Mutations in an antibody Fv against a viral DNA polymerase I

The target is a viral DNA polymerase I, possibly a single domain of it: MTIQTNVLNLTENEKKSGFQILETLEKGHFRDTLEDAINGGKMSDAERQTLRCVLNNIADTQPSLFKVHNDFIFALMVFSGI

The starting Fv, with VH and VL each numbered sequentially: VH: QVQLQESGPGLVKPSETLSLTCTVSGFSISGAIWHWVRQAPGKGLEWLGVIFSEGRTYYNTPFTSRLTISVDTSKNQFSLKLSSVTAADTAVYYCARMENLYLDHWGQGTLVTVSS VL: EIVLTQSPDFQSVTPKEKVTITCRASQSVLSFLHWYQQKPDQSPKLLIKHAKKLESGIPSRFSGSGSGTDFTLTINSLEAEDAATYYCQQSSYYPLTFGQGTKLEIK

Predicted complex (target, then binder):
């Protein structure tokens, strides 16, 4: 399986997980960037760094979401940490 | 209680394919993300690759041409095949479960020796 | 790929002493740094997750600190059973990588 370097590829279940996580985030840059990524937007290196910060924030403040959405979380880590 | 156990031949000839199976008990394999990690004698840990619950895989760069990870949900197992092995592939091989981006459960490990 | 460099490689330690092991990342891994303990002929065991969070069932004498590039594992009062090799591991970047290990022995 080949990783696309600028577009996050998700299964349908992973998209559902992504939108559930999105709803837990305050309005702002983190939320907007994650929404664009889930919807198939092309992501710059700066936006991938933002996505890593989103993961870090969720791990710190809402670790139960990591457990429930494990597949989405790992897919996002792979994409953001290329 | 979640338990992982590696199984497979302990001796493999050079140029042949190393094949291992991880049997998972106490947890459904389709509910998590599964990894293979190895450790050459006297050396550190080396991440090999991962398989998602639906079968999607990612491999560490040196192994992309030789490594195949697969899952058999009916047996609650996932497997590793590493082709064209050399002495450098001699290692203890571990399977592991990932949760929250860390490896929370590990198998006991199995030594595979590549030798003529 | 991210290189994790541990210090020291080896340490001989007296029981009851405080032990400090460091892990330095070649670039920031934020808080996605985890610590494992591996006793001889055993598989690794998770100790600390996300830099600072103690895994359930791990004694409170173990603690972790740091973020970004510099991380520390501390054993406040070493017990004989703590003789093992300790590894850090990052999950901020693909591929996942481990430190080279730190071996602790008891005097």
């Amino acid at each position: 399986m080949t990783i696309q370097t600028n577009v996050l590829n998700l299964t349908e279940n992973e998209k559902k997980s992504g939108f559930q996580i999105l709803e837990t985030l305050e309005k702002g840059h983190f939320r907007d960037t994650l929404e664009d990524a889930i919807n198939g937007g092309k992501m710059s290196d700066a936006e991938r760094q933002t996505l890593r910060c989103v993961l870090n924030n969720i791990a710190d403040t809402q670790p139960s979401l990591f457990k429930v959405h494990n597949d989405f979380i790992f897919a996002l880590m792979v994409f953001s940490g290329i | 209680q979640v338990q992982l156990q590696e199984s497979g031949p302990g001796l493999v000839k050079p140029s042949e394919t190393l094949s291992l199976t991880c049997t998972v008990s106490g947890f459904s394999i389709s509910g998590a993300i599964w990894h293979w990690v190895r450790q050459a004698p006297g050396k550190g840990l080396e991440w090999l690759g991962v398989i998602f619950s639906e079968g999607r895989t990612y491999y560490n760069t040196p192994f992309t041409s030789r490594l195949t990870i697969s899952v058999d949900t009916s047996k609650n197992q996932f497997s590793l095949k590493l082709s064209s092995v050399t002495a450098a592939d001699t290692a203890v091989y571990y399977c592991a479960r990932m949760e929250n981006l860390y490896l929370d459960h590990w198998g006991q490990g199995t030594l595979v020796t590549v030798s003529s | 790929e991210i290189v994790l460099t541990q210090s020291p490689d080896f340490q001989s330690v007296t029981p009851k002493e405080k032990v400090t092991i460091t892990c330095r990342a070649s670039q920031s891994v934020l808080s996605f740094l985890h610590w494992y303990q591996q006793k001889p002929d055993q598989s690794p065991k998770l100790l600390i997750k996300h830099a600072k969070k103690l895994e359930s069932g791990i004694p409170s004498r173990f603690s972790g600190s740091g973020s970004g590039t510099d991380f520390t594992l501390t054993i406040n009062s070493l017990e004989a059973e703590d003789a093992a090799t300790y590894y850090c591991q990052q999950s901020s970047y693909y591929p996942l990588t481990f430190g080279q290990g730190t071996k602790l022995e008891i005097k």

All structures and effects described here come from computational prediction of the interface, and none has been measured.

1. The first candidate is VL F32→V in CDR-L1, where the phenylalanine rests against target L55, N56, A59 and F66. The mutation is predicted to destabilize the complex severely. No reliable binding pose emerges, but valine is probably too short to cover the helical surface that the ring spans.

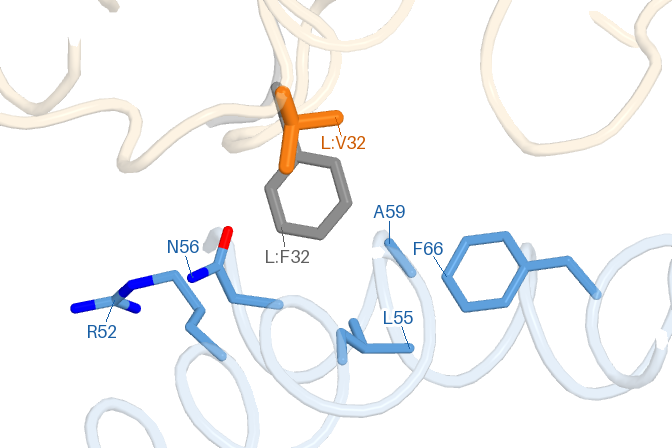
VL F32→V is laid onto the parent's pose, with the old side chain in gray, the new one in orange, and target R52, L55, N56, A59 and F66 in blue. Only one of the repeated predictions is pictured each time, with dashes for its possible hydrogen bonds; the discussion ignores those that don't recur across predictions.

2. VL S92→W replaces a CDR-L3 serine that only grazes target R52, M77 and G81. The complex is predicted to be less stable, so the serine stays. The model cannot place this candidate with confidence. The serine's light contact may leave too little room for an indole.

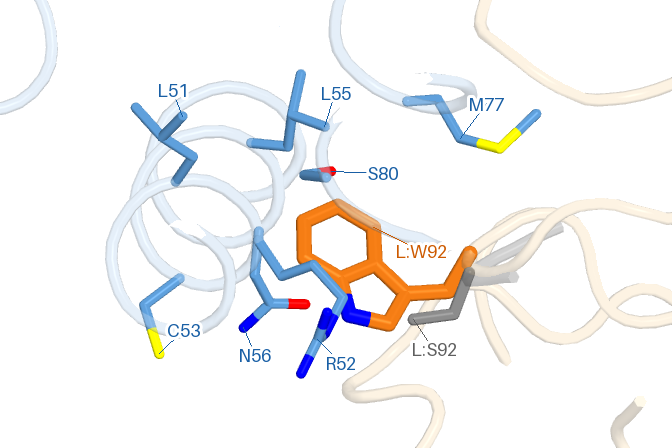
VL S92→W is overlaid on the parent's pose near target R52, L55, N56 and M77.

3. In CDR-H2, VH R56→V changes an arginine that touches target M1 and forms a salt bridge with target E14. Strong destabilization is predicted. The new contacts are uncertain, though valine has neither the charge nor the reach to pair with the glutamate, which likely explains the loss.

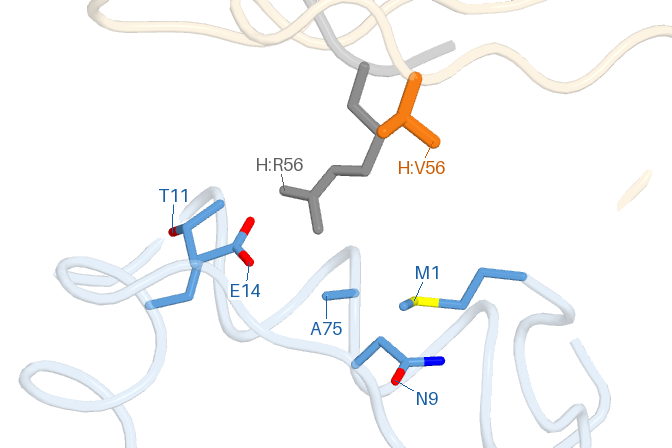
VH R56→V is shown with target M1, N9, T11, E14 and A75.

4. VH I33→L alters a CDR-H1 residue that lies against target N70, D71 and F74. This is predicted to stabilize the complex, and the candidate becomes the parent. Leucine keeps target N70 and F74 but no longer touches D71 in this model, while VH N100 gains packing against target K67. Moving the branch away from the backbone may ease the fit, although the contacts give no clear explanation.

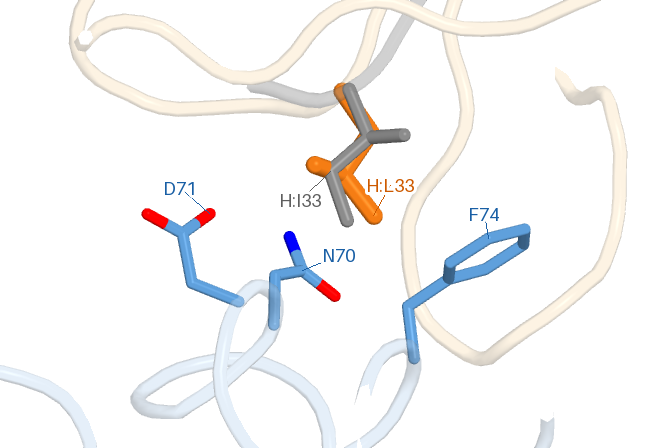
VH I33→L appears beside target N70, D71 and F74.

5. VL S92→Y changes the CDR-L3 serine, which in the new parent hydrogen-bonds to target R52. The prediction is a heavily destabilized complex with no dependable pose. As with tryptophan, an aromatic ring probably crowds a site suited to a small residue.

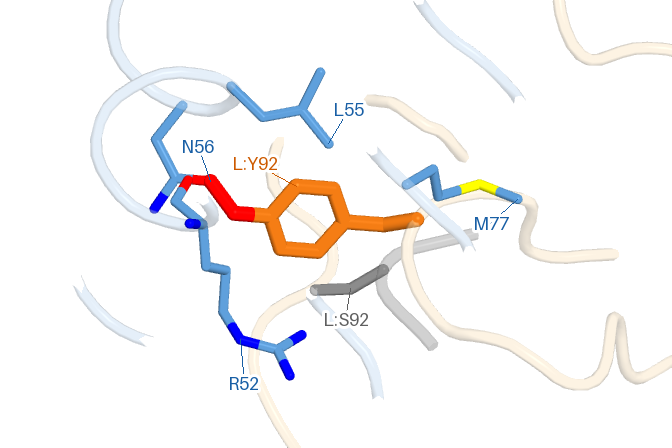
VL S92→Y is drawn with target R52, L55, N56 and M77.

6. VH M98→Y replaces the CDR-H3 methionine that leans on target F74. It is predicted to destabilize the complex greatly, and the binding geometry is left unresolved. Target F74 is already surrounded by VH side chains, and a rigid ring may not fit where a flexible methionine does.

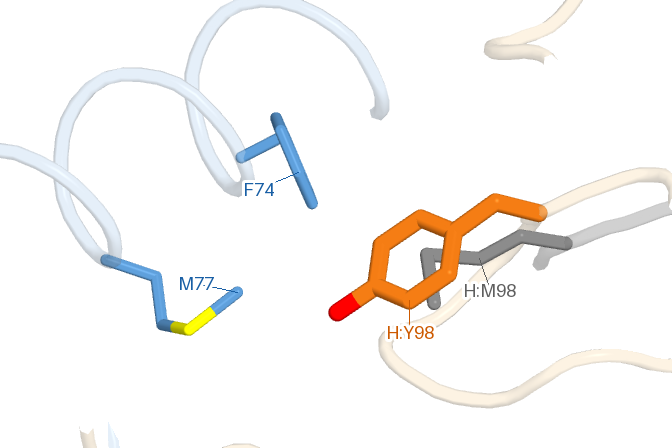
VH M98→Y is shown next to target F74 and M77.

7. VH M98→Q changes the same methionine, again in contact with target F74. Here too the predicted loss of stability is large, and no trustworthy pose results. Glutamine is flexible and close to methionine in size, so bulk cannot be the whole story at this position. Its polar amide is probably a poor partner for the phenyl ring.

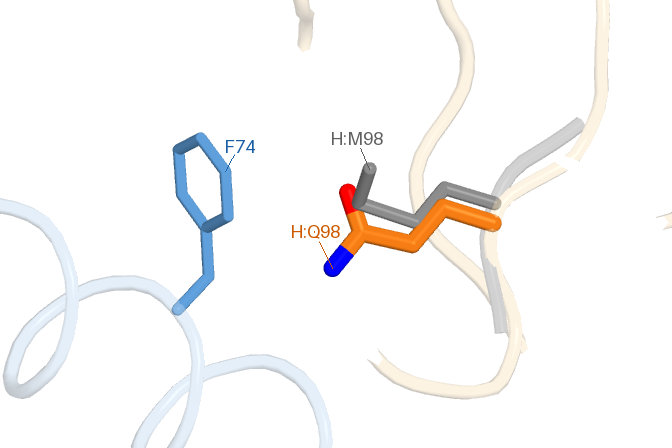
VH M98→Q is seen with target F74.

8. This candidate combines VH E54→S + VL Y94→F. In the parent, the CDR-H2 glutamate sits near the like charges of target E14 and D71, and the CDR-L3 tyrosine contacts target V78. Together the mutations are predicted to stabilize the complex, and both are carried forward. VH S54 makes no lasting target contact. VL F94 touches target M1 and V78 and forms a backbone-to-backbone hydrogen bond with G81. Elsewhere, VH N100 loses its backbone hydrogen bond to target N70, and VH L101 loses contact with target M77. Relief of charge repulsion and a more hydrophobic ring are both plausible contributors, but neither mutation is tested alone.

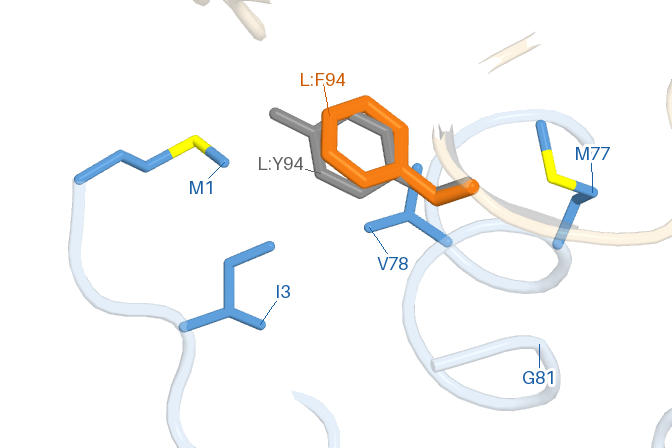
VL Y94→F is shown among target M1, I3, M77, V78 and G81.

9. Next is VH R56→Y + VL V29→N. The arginine lies along target E14, forms a salt bridge with it, and hydrogen-bonds to the backbone of target N9. The CDR-L1 valine just brushes target R52. The pair is predicted to destabilize the complex sharply, and the new contacts cannot be assigned. Loss of the salt bridge would agree with candidate 3, though the VL mutation may also contribute.

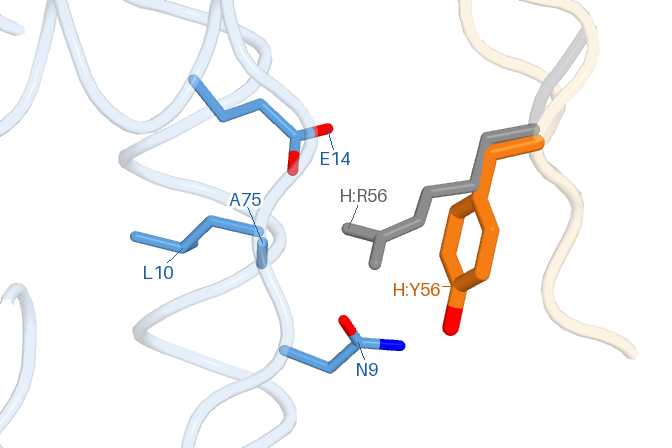
VH R56→Y is superimposed on the parent's pose with target N9, L10, E14 and A75.

10. VL S91→D replaces a CDR-L3 serine in marginal contact with target M77. A far less stable complex is predicted, without a settled pose. A likely cost is that the carboxylate must shed water to sit beside a nonpolar methionine.

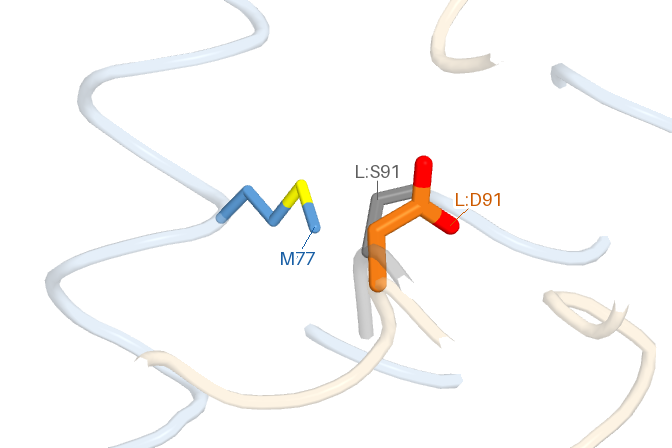
VL S91→D appears with target M77.

11. VL S92→N exchanges the serine that hydrogen-bonds to target R52 for another polar residue. The mutation is predicted to be strongly destabilizing, and the model finds no convincing arrangement. With asparagine, tyrosine and tryptophan all disfavored, this position seems to need serine's small size or the loop shape it permits.

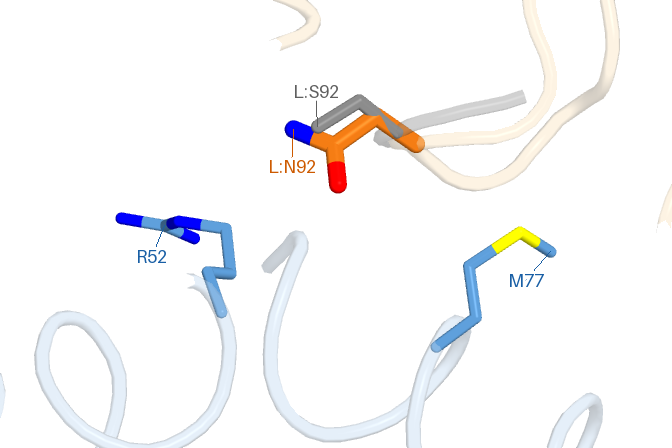
VL S92→N is drawn beside target R52 and M77.

12. In CDR-H3, VH N100→S changes an asparagine that contacts target F66 and hydrogen-bonds to the backbone of target K67. The complex is predicted to be stabilized, making this candidate the parent. Serine keeps the contact with target F66 and gives up the bond to K67, while its own backbone bonds to target N70. VH L101 also meets target M77 again, so the interactions lost in candidate 8 return. The shorter side chain may let the loop settle more closely against the helix.

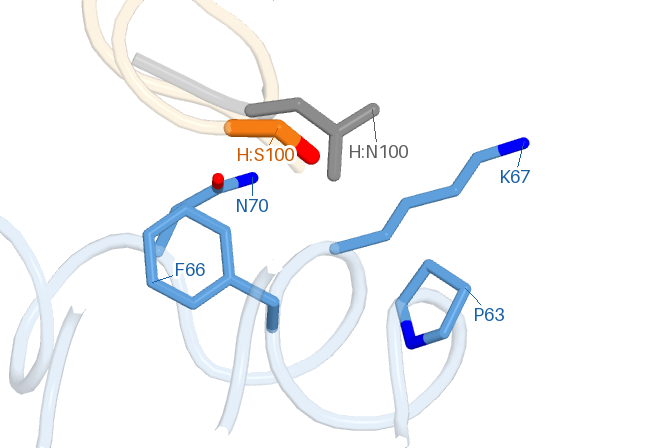
VH N100→S is shown with target P63, F66, K67 and N70.

13. VH M98→I + VL F32→N changes both the methionine on target F74 and the phenylalanine covering target L55, N56, A59 and F66. Predicted destabilization is severe, and the pose is undetermined. Other mutations at each position are costly by themselves, so either a poorer fit at VH 98 or the missing ring at VL 32 could be responsible, or both.

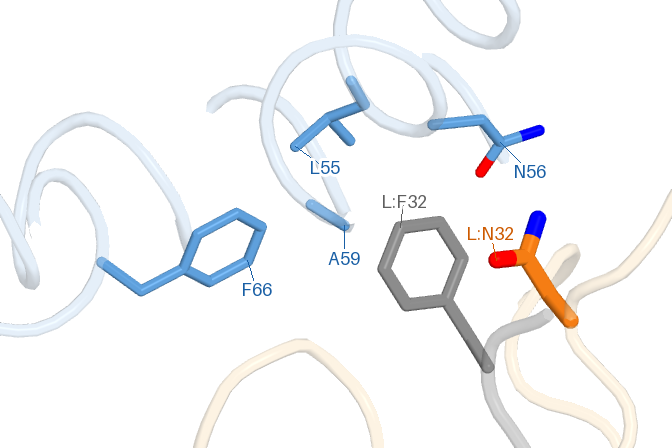
VL F32→N is pictured with target L55, N56, A59 and F66.

14. VH R56→N + VH M98→Y replaces the arginine that engages target E14 and the N9 backbone, along with the methionine against target F74. This combination is predicted to destabilize the complex greatly and yields no reliable contacts. The tyrosine alone has a large effect in candidate 6, so the result says little about the asparagine, although it cannot form the salt bridge.

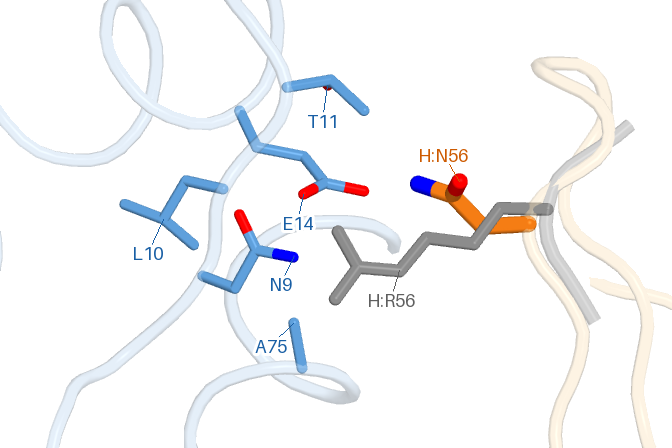
VH R56→N is laid onto the parent's pose near target N9, L10, T11, E14 and A75.

15. VL S31→D alters a CDR-L1 serine whose backbone and side chain hydrogen-bond to target N56. Predicted stability falls steeply. The aspartate loses those bonds and sits close to the negative charge of target D60, and the backbone bond between VL F94 and target G81 also disappears. Repulsion and lost hydrogen bonding probably combine to unsettle the VL side of the interface.

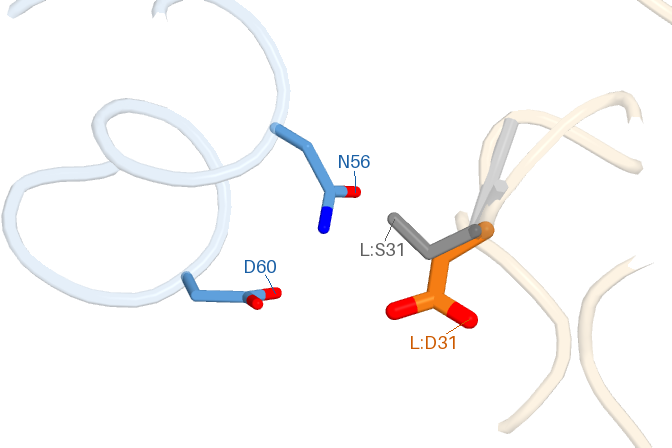
VL S31→D is shown beside target N56 and D60.

16. VL Y93→Q + VL F94→L changes neighboring aromatics in CDR-L3. The tyrosine hydrogen-bonds to target R52 and rests on R52 and G81. The phenylalanine touches target V78 and shares a backbone hydrogen bond with G81. Predicted stability is essentially unchanged, and the parent is kept. VL Q93 contacts target G81 and bonds to its backbone, while VL L94 lies against target F74 and V78. VH S100 gains a hydrogen bond to the target K67 backbone. VH L33 loses a contact with target D71 that it has in the parent, and the bonds from VH R56 to target N9 and from VL S92 to target R52 also go. The new interactions appear to offset the lost ones.

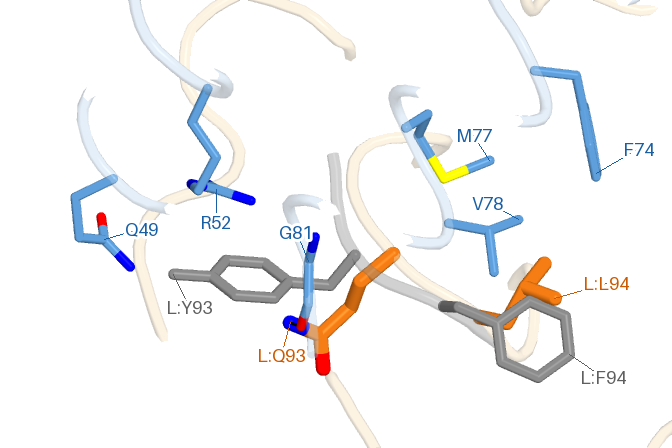
VL Y93→Q + VL F94→L is drawn with target Q49, R52, F74, M77, V78 and G81.

17. VH F52→D replaces a CDR-H2 ring that sits against target D71 and F74. The mutation is predicted to destabilize the complex strongly. Aspartate retains only target F74. Nearby, VH L33 loses target N70 and D71, and VH H35 loses target F74. New contacts from VH R56 to target F74, VH S100 to the target P63 backbone and VL H50 to target A59 do not compensate. A carboxylate probably disrupts the hydrophobic cluster while adding negative charge to an already acidic region.

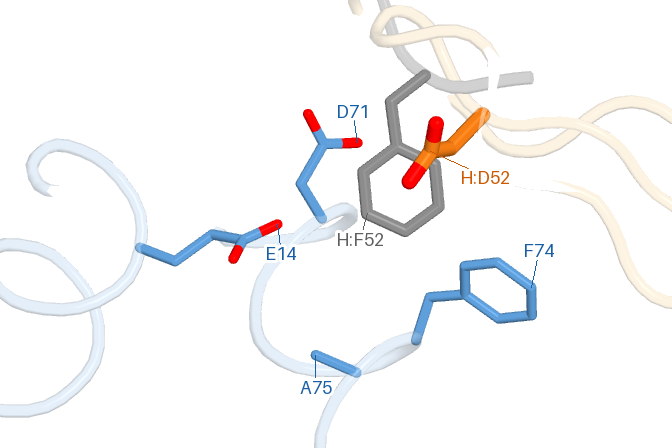
VH F52→D appears with target E14, D71, F74 and A75.

The best design is candidate 12, which carries VH I33→L + VH E54→S + VH N100→S + VL Y94→F. It is predicted to form a far more stable complex than the starting Fv, and its interface is modelled with confidence.

Its sequence is: VH: QVQLQESGPGLVKPSETLSLTCTVSGFSISGALWHWVRQAPGKGLEWLGVIFSSGRTYYNTPFTSRLTISVDTSKNQFSLKLSSVTAADTAVYYCARMESLYLDHWGQGTLVTVSS VL: EIVLTQSPDFQSVTPKEKVTITCRASQSVLSFLHWYQQKPDQSPKLLIKHAKKLESGIPSRFSGSGSGTDFTLTINSLEAEDAATYYCQQSSYFPLTFGQGTKLEIK

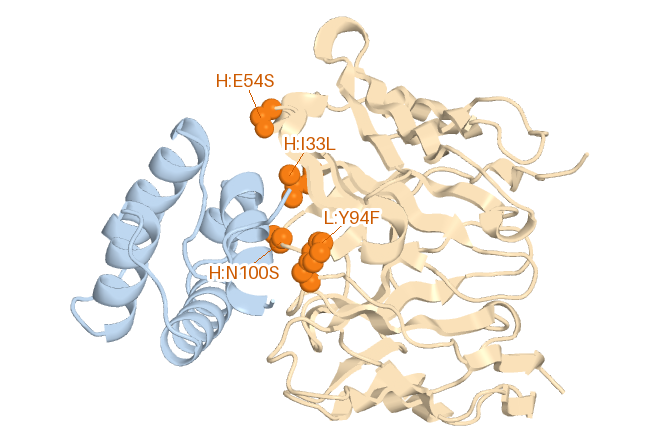
The whole final complex is shown with the target in pale blue, the binder in pale orange, and the side chains that differ from the start as orange spheres.

The predictions favor a binder that encloses target F74 in largely hydrophobic side chains. VH L33, H35, V50, F52, Y58, M98 and L101 form this pocket, with leucine preferred to isoleucine at VH 33, phenylalanine to aspartate at VH 52, and flexible, nonpolar methionine favored at VH 98. Alongside it, the patch of target L55, N56, A59 and F66 is best covered by an aromatic ring at VL 32.

Around this core, the favored design matches charges and hydrogen bonds: VH R56 pairs with target E14, VL S31 bonds to target N56, and VH E99, which is never varied, pairs with target K67. Small serines suit VL 91, VL 92 and VH 100. Serine at VH 54 and phenylalanine at VL 94 are favored as a pair, while VL 93 and 94 also tolerate glutamine and leucine together. The predictions argue against removing the VH 56 arginine, enlarging VL 92, shrinking VL 32, placing a ring or an amide at VH 98, or introducing acidic residues near target D60, D71 or M77.